# Glyoxalase-like domain protein (Bacillales): minibinder design notes

The target is a glyoxalase-like domain-containing protein from Bacillales, and the sequence used here may be only one domain of it. The binder is a minibinder of 66 residues, built from two helices and two short strands.

Target sequence: MRIDHLVVNIDKKYQTDKTAIQSVRNTGLPYEPKWGKGTKGFKASNIWIGNEYLEMIHLLKNDGGGWKAEWVEKYNKGHRGLICLMLDVDDLDKIYEEMIDTNITNPQYLQFKWGLGLFTKTMPWRNSYFPFFEGVPLQIGLQHR

Starting binder sequence: MTISPASVELLRRAAESDDPSVLEVPVRDARGGSPPRIVRFPMDGGIRRLKQMLAASDILAEALRS

A model of the two together, with the target as the first chain:
């Protein structure tokens, strides 16, 4: 398994406000927020550190516009910071079968709504997720490209 | 805004396993009431990268404090 990325809940200002964006850049992190990434319900901006990245997310709508429901719930309750470690795997079906007693979710393609919710885009990869850890707002996800 | 350090600490402890090539993660059994079982993720040299990414997340968390 290899690290694919970390998912981080952030406030909107770190994607839109020049002073807040600069405060992230002042740490030395190579932050370049991009407008229009994501759906109408959420927006992503990435910090690339070699071949791995921090995926920084804020919600544009309370329902998240097709973003992962448990992540939307935690965001709306005020969670900010690290919420997910995404690992890249070679054989997700095999890992799912070996770990089914952990309540790992069935491997599924990622789907997002766009075009006023009339269209669904299916991404060309599958994810599975372990349950959230007790008392910690963190989840491990597995991705098979 | 409150940024919980617990998520980073969980992953940092999981990365400090006796085997430096393996991430050891406490995962709850589906039935509940049992102690968490340790799931072993073979990282194939990815533990150093995880530690670097967690350090970057800490730097980001510092910048996100108002």
């Amino acid at each position: 398994m290899r690290i694919d990325h970390l998912v981080v809940n952030i406030d909107k200002k770190y994607q839109t406000d020049k002073t807040a964006i600069q405060s992230v850049r002042n740490t030395g992190l190579p932050y370049e927020p991009k407008w229009g990434k994501g759906t109408k319900g959420f927006k992503a901006s990435n910090i690339w550190i070699g071949n791995e990245y921090l995926e920084m997310i804020h919600l544009l709508k309370n329902d998240g516009g097709g973003w992962k429901a448990e992540w939307v719930e935690k965001y709306n309750k005020g969670h900010r910071g690290l919420i997910c470690l995404m690992l890249d795997v070679d054989d997700l079906d095999k890992i799912y079968e070996e770990m089914i007693d952990t309540n790992i979710t069935n491997p599924q393609y990622l789907q997002f709504k766009w075009g006023l919710g009339l269209f669904t885009k299916t991404m060309p990869w599958r994810n599975s997720y372990f349950p959230f850890f007790e008392g910690v707002p963190l989840q491990i996800g597995l991705q098979h490209r | 805004m409150t940024i919980s350090p617990a998520s980073v600490e969980l992953l940092r402890r999981a990365a400090e396993s006796d085997d430096p090539s393996v991430l050891e993660v406490p995962v709850r059994d589906a039935r509940g009431g049992s102690p968490p079982r340790i799931v072993r993720f073979p990282m194939d040299g990815g533990i150093r990268r995880l530690k670097q990414m967690l350090a970057a997340s800490d730097i980001l968390a510092e910048a996100l404090r108002s």

The site on the target is a broad, mostly greasy surface. Its strands offer I3, L6, V8, I49, L54, M56, L85, L87 and I140, and nearby loops add L29, F130, F133 and V136. A helix contributes Y14, S23, V24 and T27 at one edge. Charge is scattered around this surface: E52, D90, D101 and E134 are acidic, while R80 is basic.

In the starting model, binder helix 2 runs across the greasy strands. M53 sits against L6, I49, E52, Y53 and L54, while I59, L60 and L64 reach towards T27, V24 and Y14. Helix 1 covers L82, F133 and L138, and F41 on strand 2 meets M1, L87, F130 and I140. Three binder arginines form salt bridges: R28 with E134, R37 with D101 and R49 with E52.

Everything below, structures and effects on binding alike, comes from computer prediction and has not been measured; the effects are best read as reasonable guesses. Each variant is compared with the reference, meaning the best-ranked design up to that point.

1. The first variant carries one replacement, I3D, in the loop before helix 1. It ranks better than the starting design and becomes the reference. The isoleucine lies against the target's R80, whereas the aspartate only grazes it. A plausible reason is charge, since an acidic side chain suits the neighbourhood of a basic one, although the model shows no salt bridge here. Further off, binder M43 shifts from I3 to R2, and M53 exchanges L6 for I3.

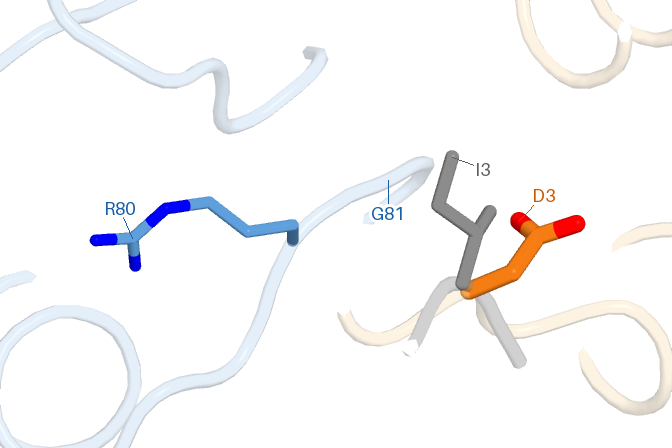
I3D on the binder, with the old side chain in gray, the new one in orange and target residues R80 and G81 in blue. Only one of the repeated predictions is pictured each time, with dashes for its possible hydrogen bonds; the text follows the consensus of the predictions, so the two can differ.

2. S57G changes a residue in the middle of helix 2. This variant ranks worse, so the reference stays. S57 makes only light contacts with the target's L6, L54 and L82, and G57 makes none that last. Losing even a small side chain may leave this spot less well filled. The neighbours partly rearrange: binder M43 and L50 now rest on I3 and M53 on L6, but L60 lets go of V8.

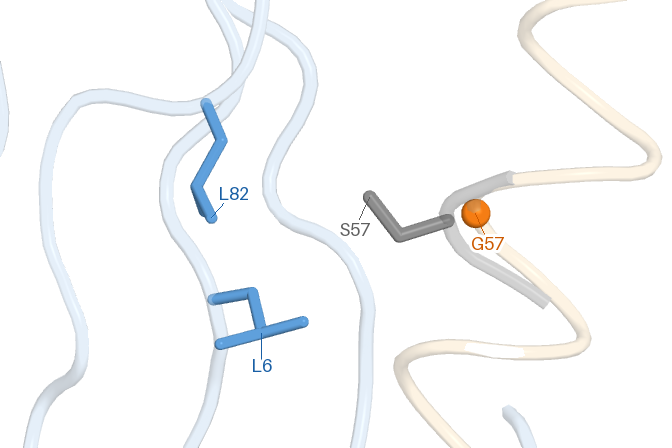
S57G on binder helix 2, with target residues L6 and L82.

3. Four replacements arrive together: F41I/R49Q/L54F/S57G. The modelled interaction gets much weaker, and the reference is kept. I41 holds on to the target's M1, L87 and I140 but loses the aromatic F130. Q49 swaps the salt bridge with E52 for a hydrogen bond, F54 gains a firmer contact with L6, and G57 again touches nothing steadily. The smaller, non-aromatic side chain at 41 may contribute to the drop. S57G alone already ranks worse, but the rest of the loss cannot be divided among the other three.

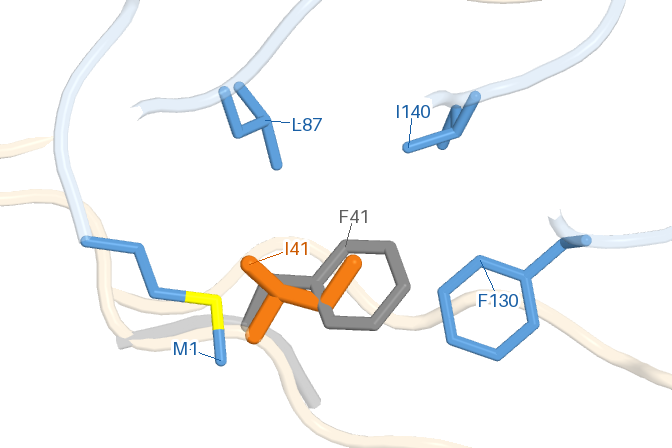
F41I on binder strand 2, with target residues M1, L87, F130 and I140.

4. M53Q puts a polar side chain at the centre of helix 2. It is a poorer predicted binder than the reference, which does not change. M53 touches the target's I3, I49, E52, Y53 and L54; Q53 keeps I3 and E52 and adds L6, but loses the other three. The likely reason is polarity, as glutamine is a poor match for a largely greasy pocket. Binder R49 also loses its hydrogen bond to the backbone of I49, and L60 its contact with L29.

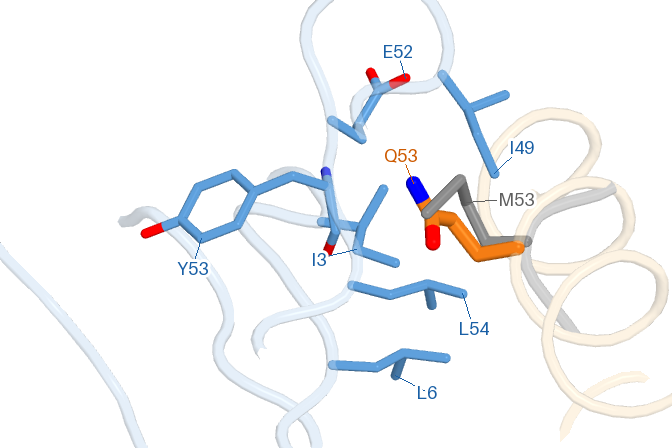
M53Q on binder helix 2, with target residues I3, L6, I49, E52, Y53 and L54.

5. The next variant combines A6K/A30E/D44N/A56Q. It scores far below the reference and is not carried forward. K6 still lies on the target's V136, and Q56 settles on L29 and I49, where A56 made only light contacts. N44 keeps the backbone pairing with M1 and removes a negative charge from near D90. At position 30, both backbone hydrogen bonds, to D101 and N103, disappear. Glutamate also brings a negative charge close to D101, which may be part of the trouble, but the variant does not isolate it.

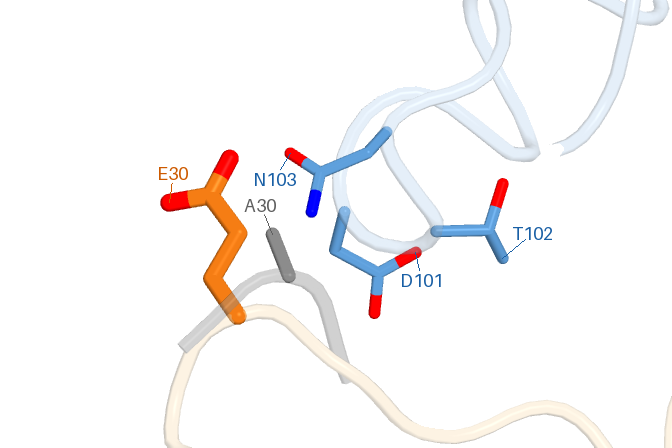
A30E in the binder loop, with target residues D101, T102 and N103.

6. A30G/M53L/L60M/L64I is expected to be a much weaker binder, and the reference remains in place. G30 keeps its backbone pairing with the target's D101 but loses N103. L53 gives up I3 and L54 and picks up L6. M60 retains only V24 and M56, having lost V8, L29 and L54, while I64 stays on Y14 and adds I10. The broadest loss of contact is at 60, so the poorer greasy coverage there may matter, though nothing here separates it from the other three replacements.

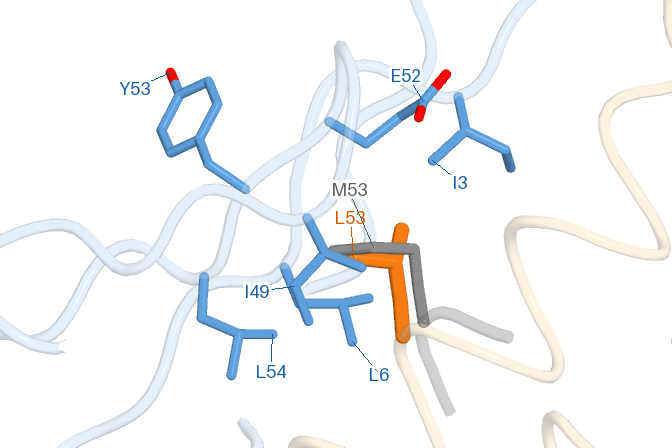
M53L on binder helix 2, with target residues I3, L6, I49, E52, Y53 and L54.

7. A63V enlarges a small residue near the end of helix 2. The variant ranks worse, and the reference stands. That is not obvious from position 63 itself: A63 only brushes the target's Y14, S23, V24 and T27, while V63 rests on S23 and V24 and its backbone hydrogen-bonds to Y14. The cost may lie next door, where I59 loses L29 and L60 loses V8, perhaps because the bulkier side chain shifts the helix slightly.

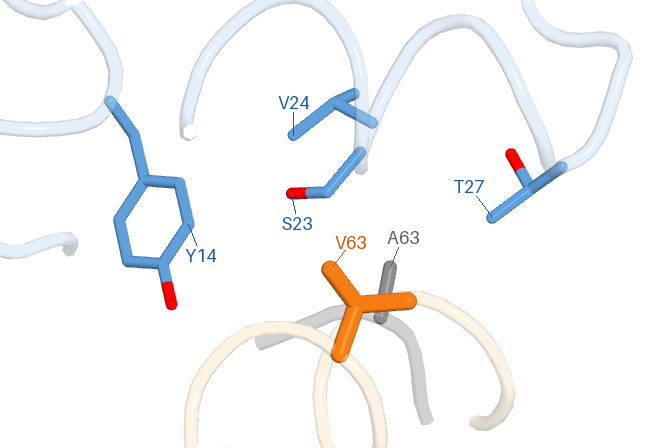
A63V near the end of binder helix 2, with target residues Y14, S23, V24 and T27.

8. V27I adds one carbon to a side chain on strand 1. It ranks better and becomes the new reference, which now carries I3D and V27I. V27 touches only the target's T102, while I27 keeps that contact and also reaches F130. The gain fits a simple size argument: a slightly longer greasy side chain covers more of a greasy surface. Binder L10 also comes to rest on L138.

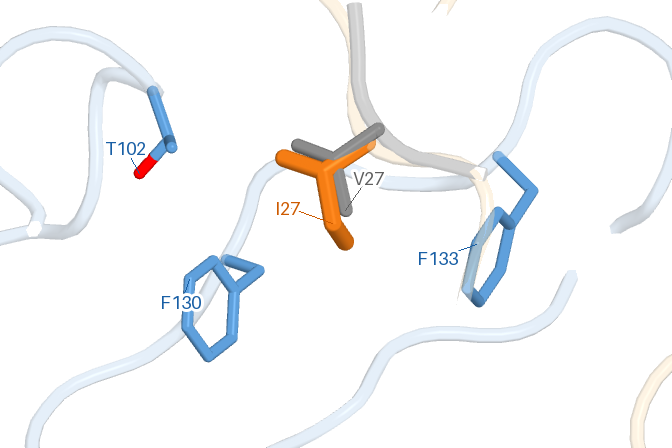
V27I on binder strand 1, with target residues T102, F130 and F133.

9. R49H replaces an arginine that faces the target's E52. The predicted binding is about level with the reference, which is retained. R49 forms a salt bridge with E52 and a hydrogen bond to the backbone of I49. H49 makes neither, but it hydrogen-bonds to E52 and lies against it. One polar contact with E52 may therefore stand in for another. Elsewhere, binder M53 gains L6, and S4 loses its hydrogen bond to the backbone of L82.

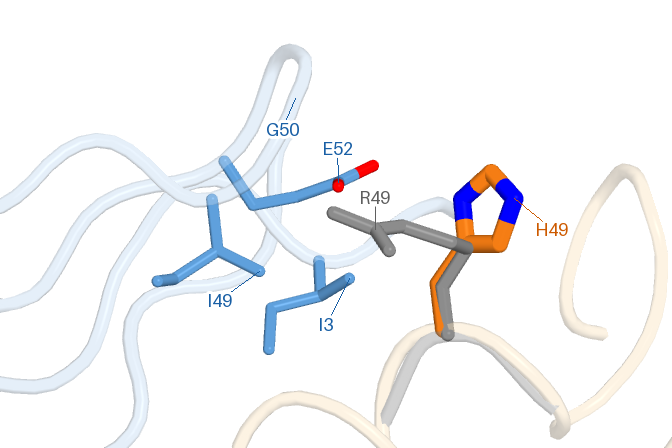
R49H on binder helix 2, with target residues I3, I49, G50 and E52.

10. I59S swaps a greasy side chain on helix 2 for a small polar one. The modelled interaction becomes far weaker, and the reference is unchanged. I59 sits firmly on the target's T27 and L29; S59 only skims T27 and misses L29 altogether. Serine is probably too short and too polar to fill this space. Helix 1 is affected too, with binder S4 losing G81 and L10 losing L138.

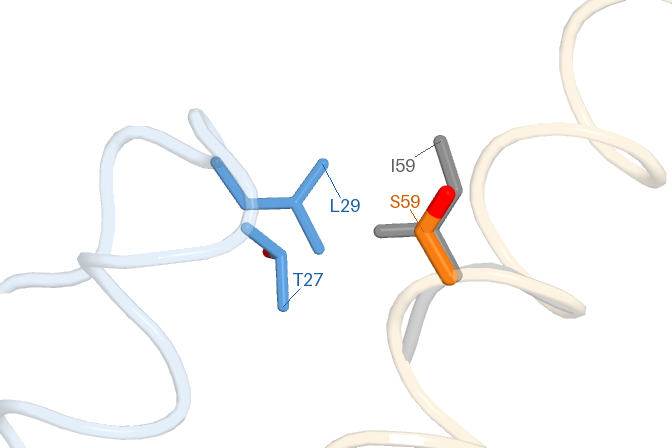
I59S on binder helix 2, with target residues T27 and L29.

11. M1Q/I27V/A30W/M43W changes four positions, with I27V restoring the earlier valine. The variant ranks far worse, so the reference holds. The model does not settle on a reliable placement for this binder, which leaves no new contacts to interpret. In the reference, I27 covers the target's T102 and F130, A30 pairs with D101 through its backbone, and M43 touches M1, R2 and L87. Two bulky tryptophans may be hard to fit there, but the contacts cannot confirm it.

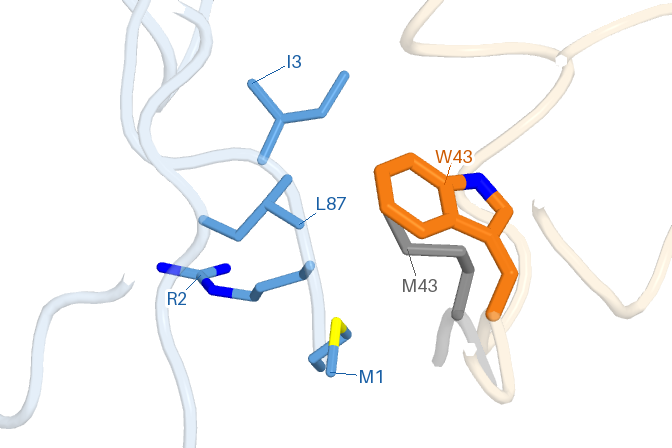
M43W in the binder loop, with target residues M1, R2, I3 and L87.

12. R49V/M53L/A61D/A63V reworks helix 2. It is a better predicted binder, and all four replacements enter the reference. V49 gives up both the salt bridge with the target's E52 and the hydrogen bond to the backbone of I49, and lies on I3 and E52 instead. L53 trades I3 and L54 for L6, while keeping I49, E52 and Y53. V63 rests on Y14, S23 and V24, with a backbone hydrogen bond to Y14. D61 touches nothing, as A61 did before it. A greasy residue at 49 may suit nearby I3, but the gain belongs to the group; A63V alone ranks worse in an earlier background.

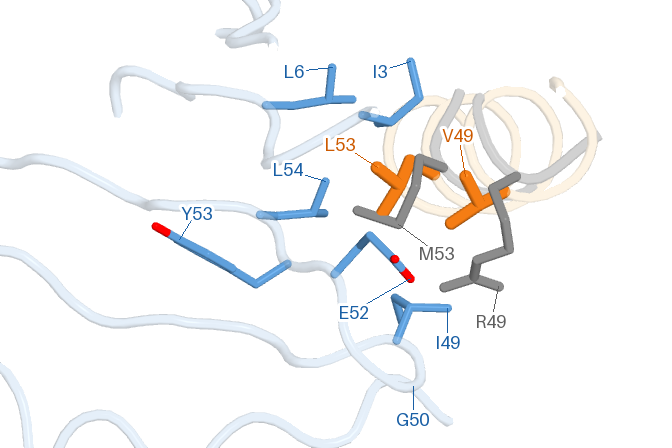
M53L and R49V on binder helix 2, with target residues I3, L6, I49, G50, E52, Y53 and L54.

13. P42F/A56F/V63T/L64S also comes as a set. It scores far below the reference, which is kept. F42 preserves the backbone pairing with the target's M1, and F56 adds L29 to the contact with I49. T63 keeps its backbone hydrogen bond to Y14 but no longer lies on Y14, S23 or V24, and S64 loses I10. More polar side chains at 63 and 64 may weaken this greasy edge, though the other two replacements could equally be responsible.

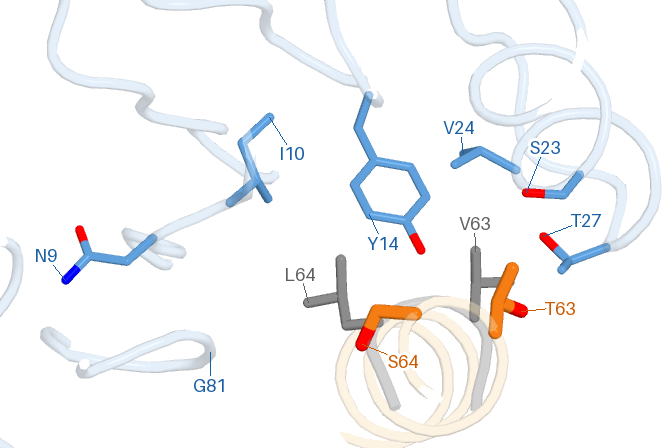
V63T and L64S near the end of binder helix 2, with target residues N9, I10, Y14, S23, V24, T27 and G81.

14. L53A cuts back the central side chain of helix 2. The variant is expected to be a much weaker binder, and the reference stays. L53 spans the target's L6, I49, E52 and Y53, whereas A53 reaches only L6. The simplest reading is size: alanine leaves most of the pocket empty. Binder F41 also loses I140, and M43 loses L87.

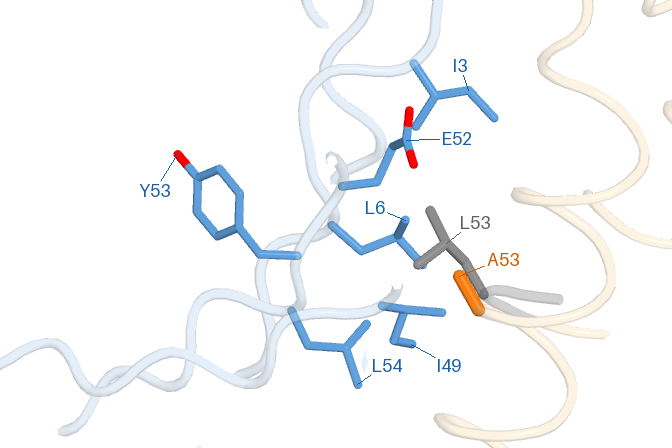
L53A on binder helix 2, with target residues I3, L6, I49, E52, Y53 and L54.

15. L54T alters the neighbouring residue. It ranks worse, and the reference does not move. L54 has just a light contact with the target's L6, and T54 has no steady one. A shorter, more polar side chain may be less at home beside L6. Binder L11 moves onto L6 and L82, and L23 onto L87, yet F41 loses I140 and L53 loses Y53.

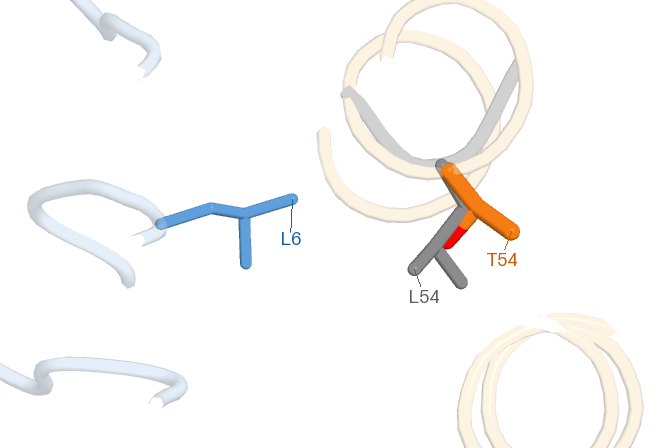
L54T on binder helix 2, with target residue L6.

16. T2V/S7T/A56L/D61Y spreads four replacements over the loop and both helices. The modelled interaction gets much weaker, so the reference is retained. V2 keeps the target's R80 but drops G81, T7 holds the same L82 and L138 as S7, L56 adds L29 to I49, and Y61 touches nothing. Binder M43 loses L87 and L53 loses Y53, while D3 gains a backbone pairing with R80. These modest shifts do not account for so large a drop.

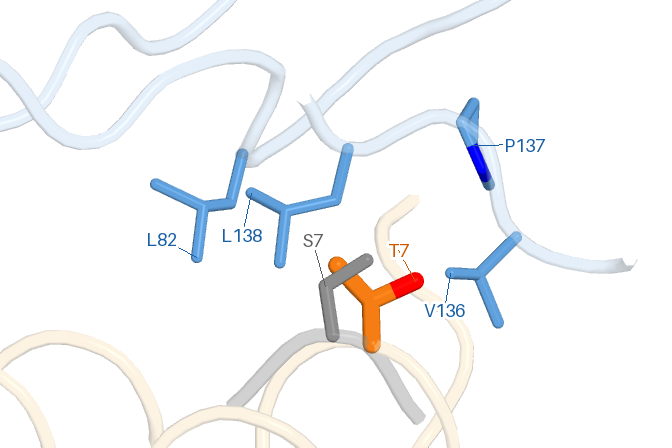
S7T on binder helix 1, with target residues L82, V136, P137 and L138.

17. M1E changes the first residue of the binder. It ranks about the same as the reference, which is left as it is. M1 only grazes the target's G78 and R80, and E1 has no steady contact at all. A position that touches so little probably has little to lose. Binder A30 no longer lies on N103, with no clear effect on the ranking.

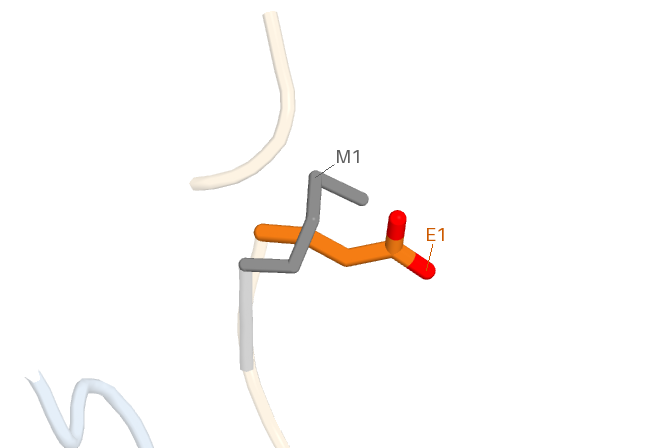
M1E at the start of the binder, with no target residue close enough to be drawn.

18. P42L replaces the proline on strand 2. This variant scores far below the reference, which again stays. P42 pairs with the target's M1 through the backbone. With L42 the model finds no trustworthy placement, so there are no new contacts to compare and the cause stays open. The loss of proline's rigidity is one possibility, but it is only a guess.

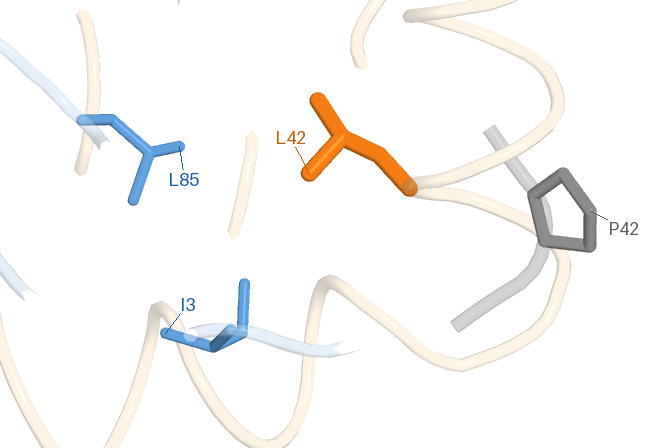
P42L, with the variant laid onto the earlier design's pose and target residues I3 and L85 drawn.

The best-ranked design is therefore the reference set by the twelfth variant. It differs from the start by I3D, V27I, R49V, M53L, A61D and A63V, and it ranks far better than the start, with a confidently predicted interface.

Final binder sequence: MTDSPASVELLRRAAESDDPSVLEVPIRDARGGSPPRIVRFPMDGGIRVLKQLLAASDILDEVLRS

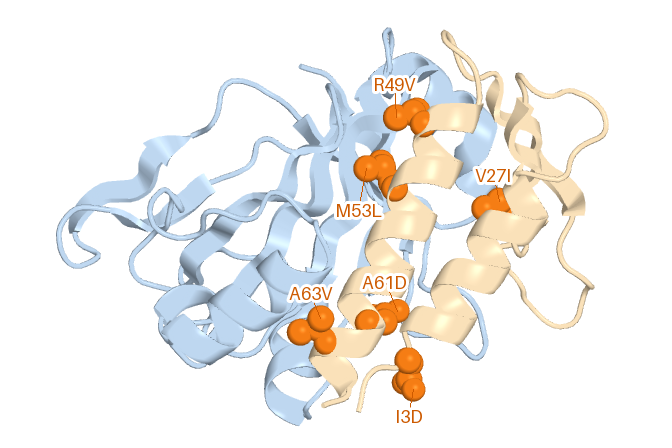
The whole final complex, with the target in pale blue, the binder in pale orange and the side chains that differ from the start shown as orange spheres.

What this target wants from a binder, as far as the predictions go, is a well-filled greasy face on helix 2. Position 53 is central: it faces L6, I49, E52 and Y53 and favors a sizeable greasy side chain. Glutamine ranks worse there and alanine far worse, while leucine appears in both a losing and a winning group, so its advantage over methionine is unproven. Position 59 needs a side chain such as isoleucine to cover T27 and L29. L54 and S57 touch the target lightly, yet L54T and S57G each rank worse.

On strand 1, position 27 favors isoleucine, which reaches both T102 and F130. F41 covers M1, L87, F130 and I140, and keeping it aromatic is a sensible default, though its one replacement was tested only in a group. The same caution applies to leucine at 60 and 64, near V24 and Y14. Valine at 63 ranks worse alone but belongs to the winning group, so its value seems to depend on its surroundings.

Charge calls for a lighter touch. An aspartate at position 3, near R80, is favored. Position 49, beside E52, is tolerant: histidine matches arginine, and valine is part of the best design. The salt bridges from R28 to E134 and from R37 to D101 persist in that design and are worth keeping, although neither was tested.

The predictions advise against short or polar side chains at 53 and 59, and against replacing P42 with leucine. Changes at A30 and A56 appear only in groups that rank far worse, which is reason for care rather than proof of harm. Position 1 seems free to vary, at least from methionine to glutamate.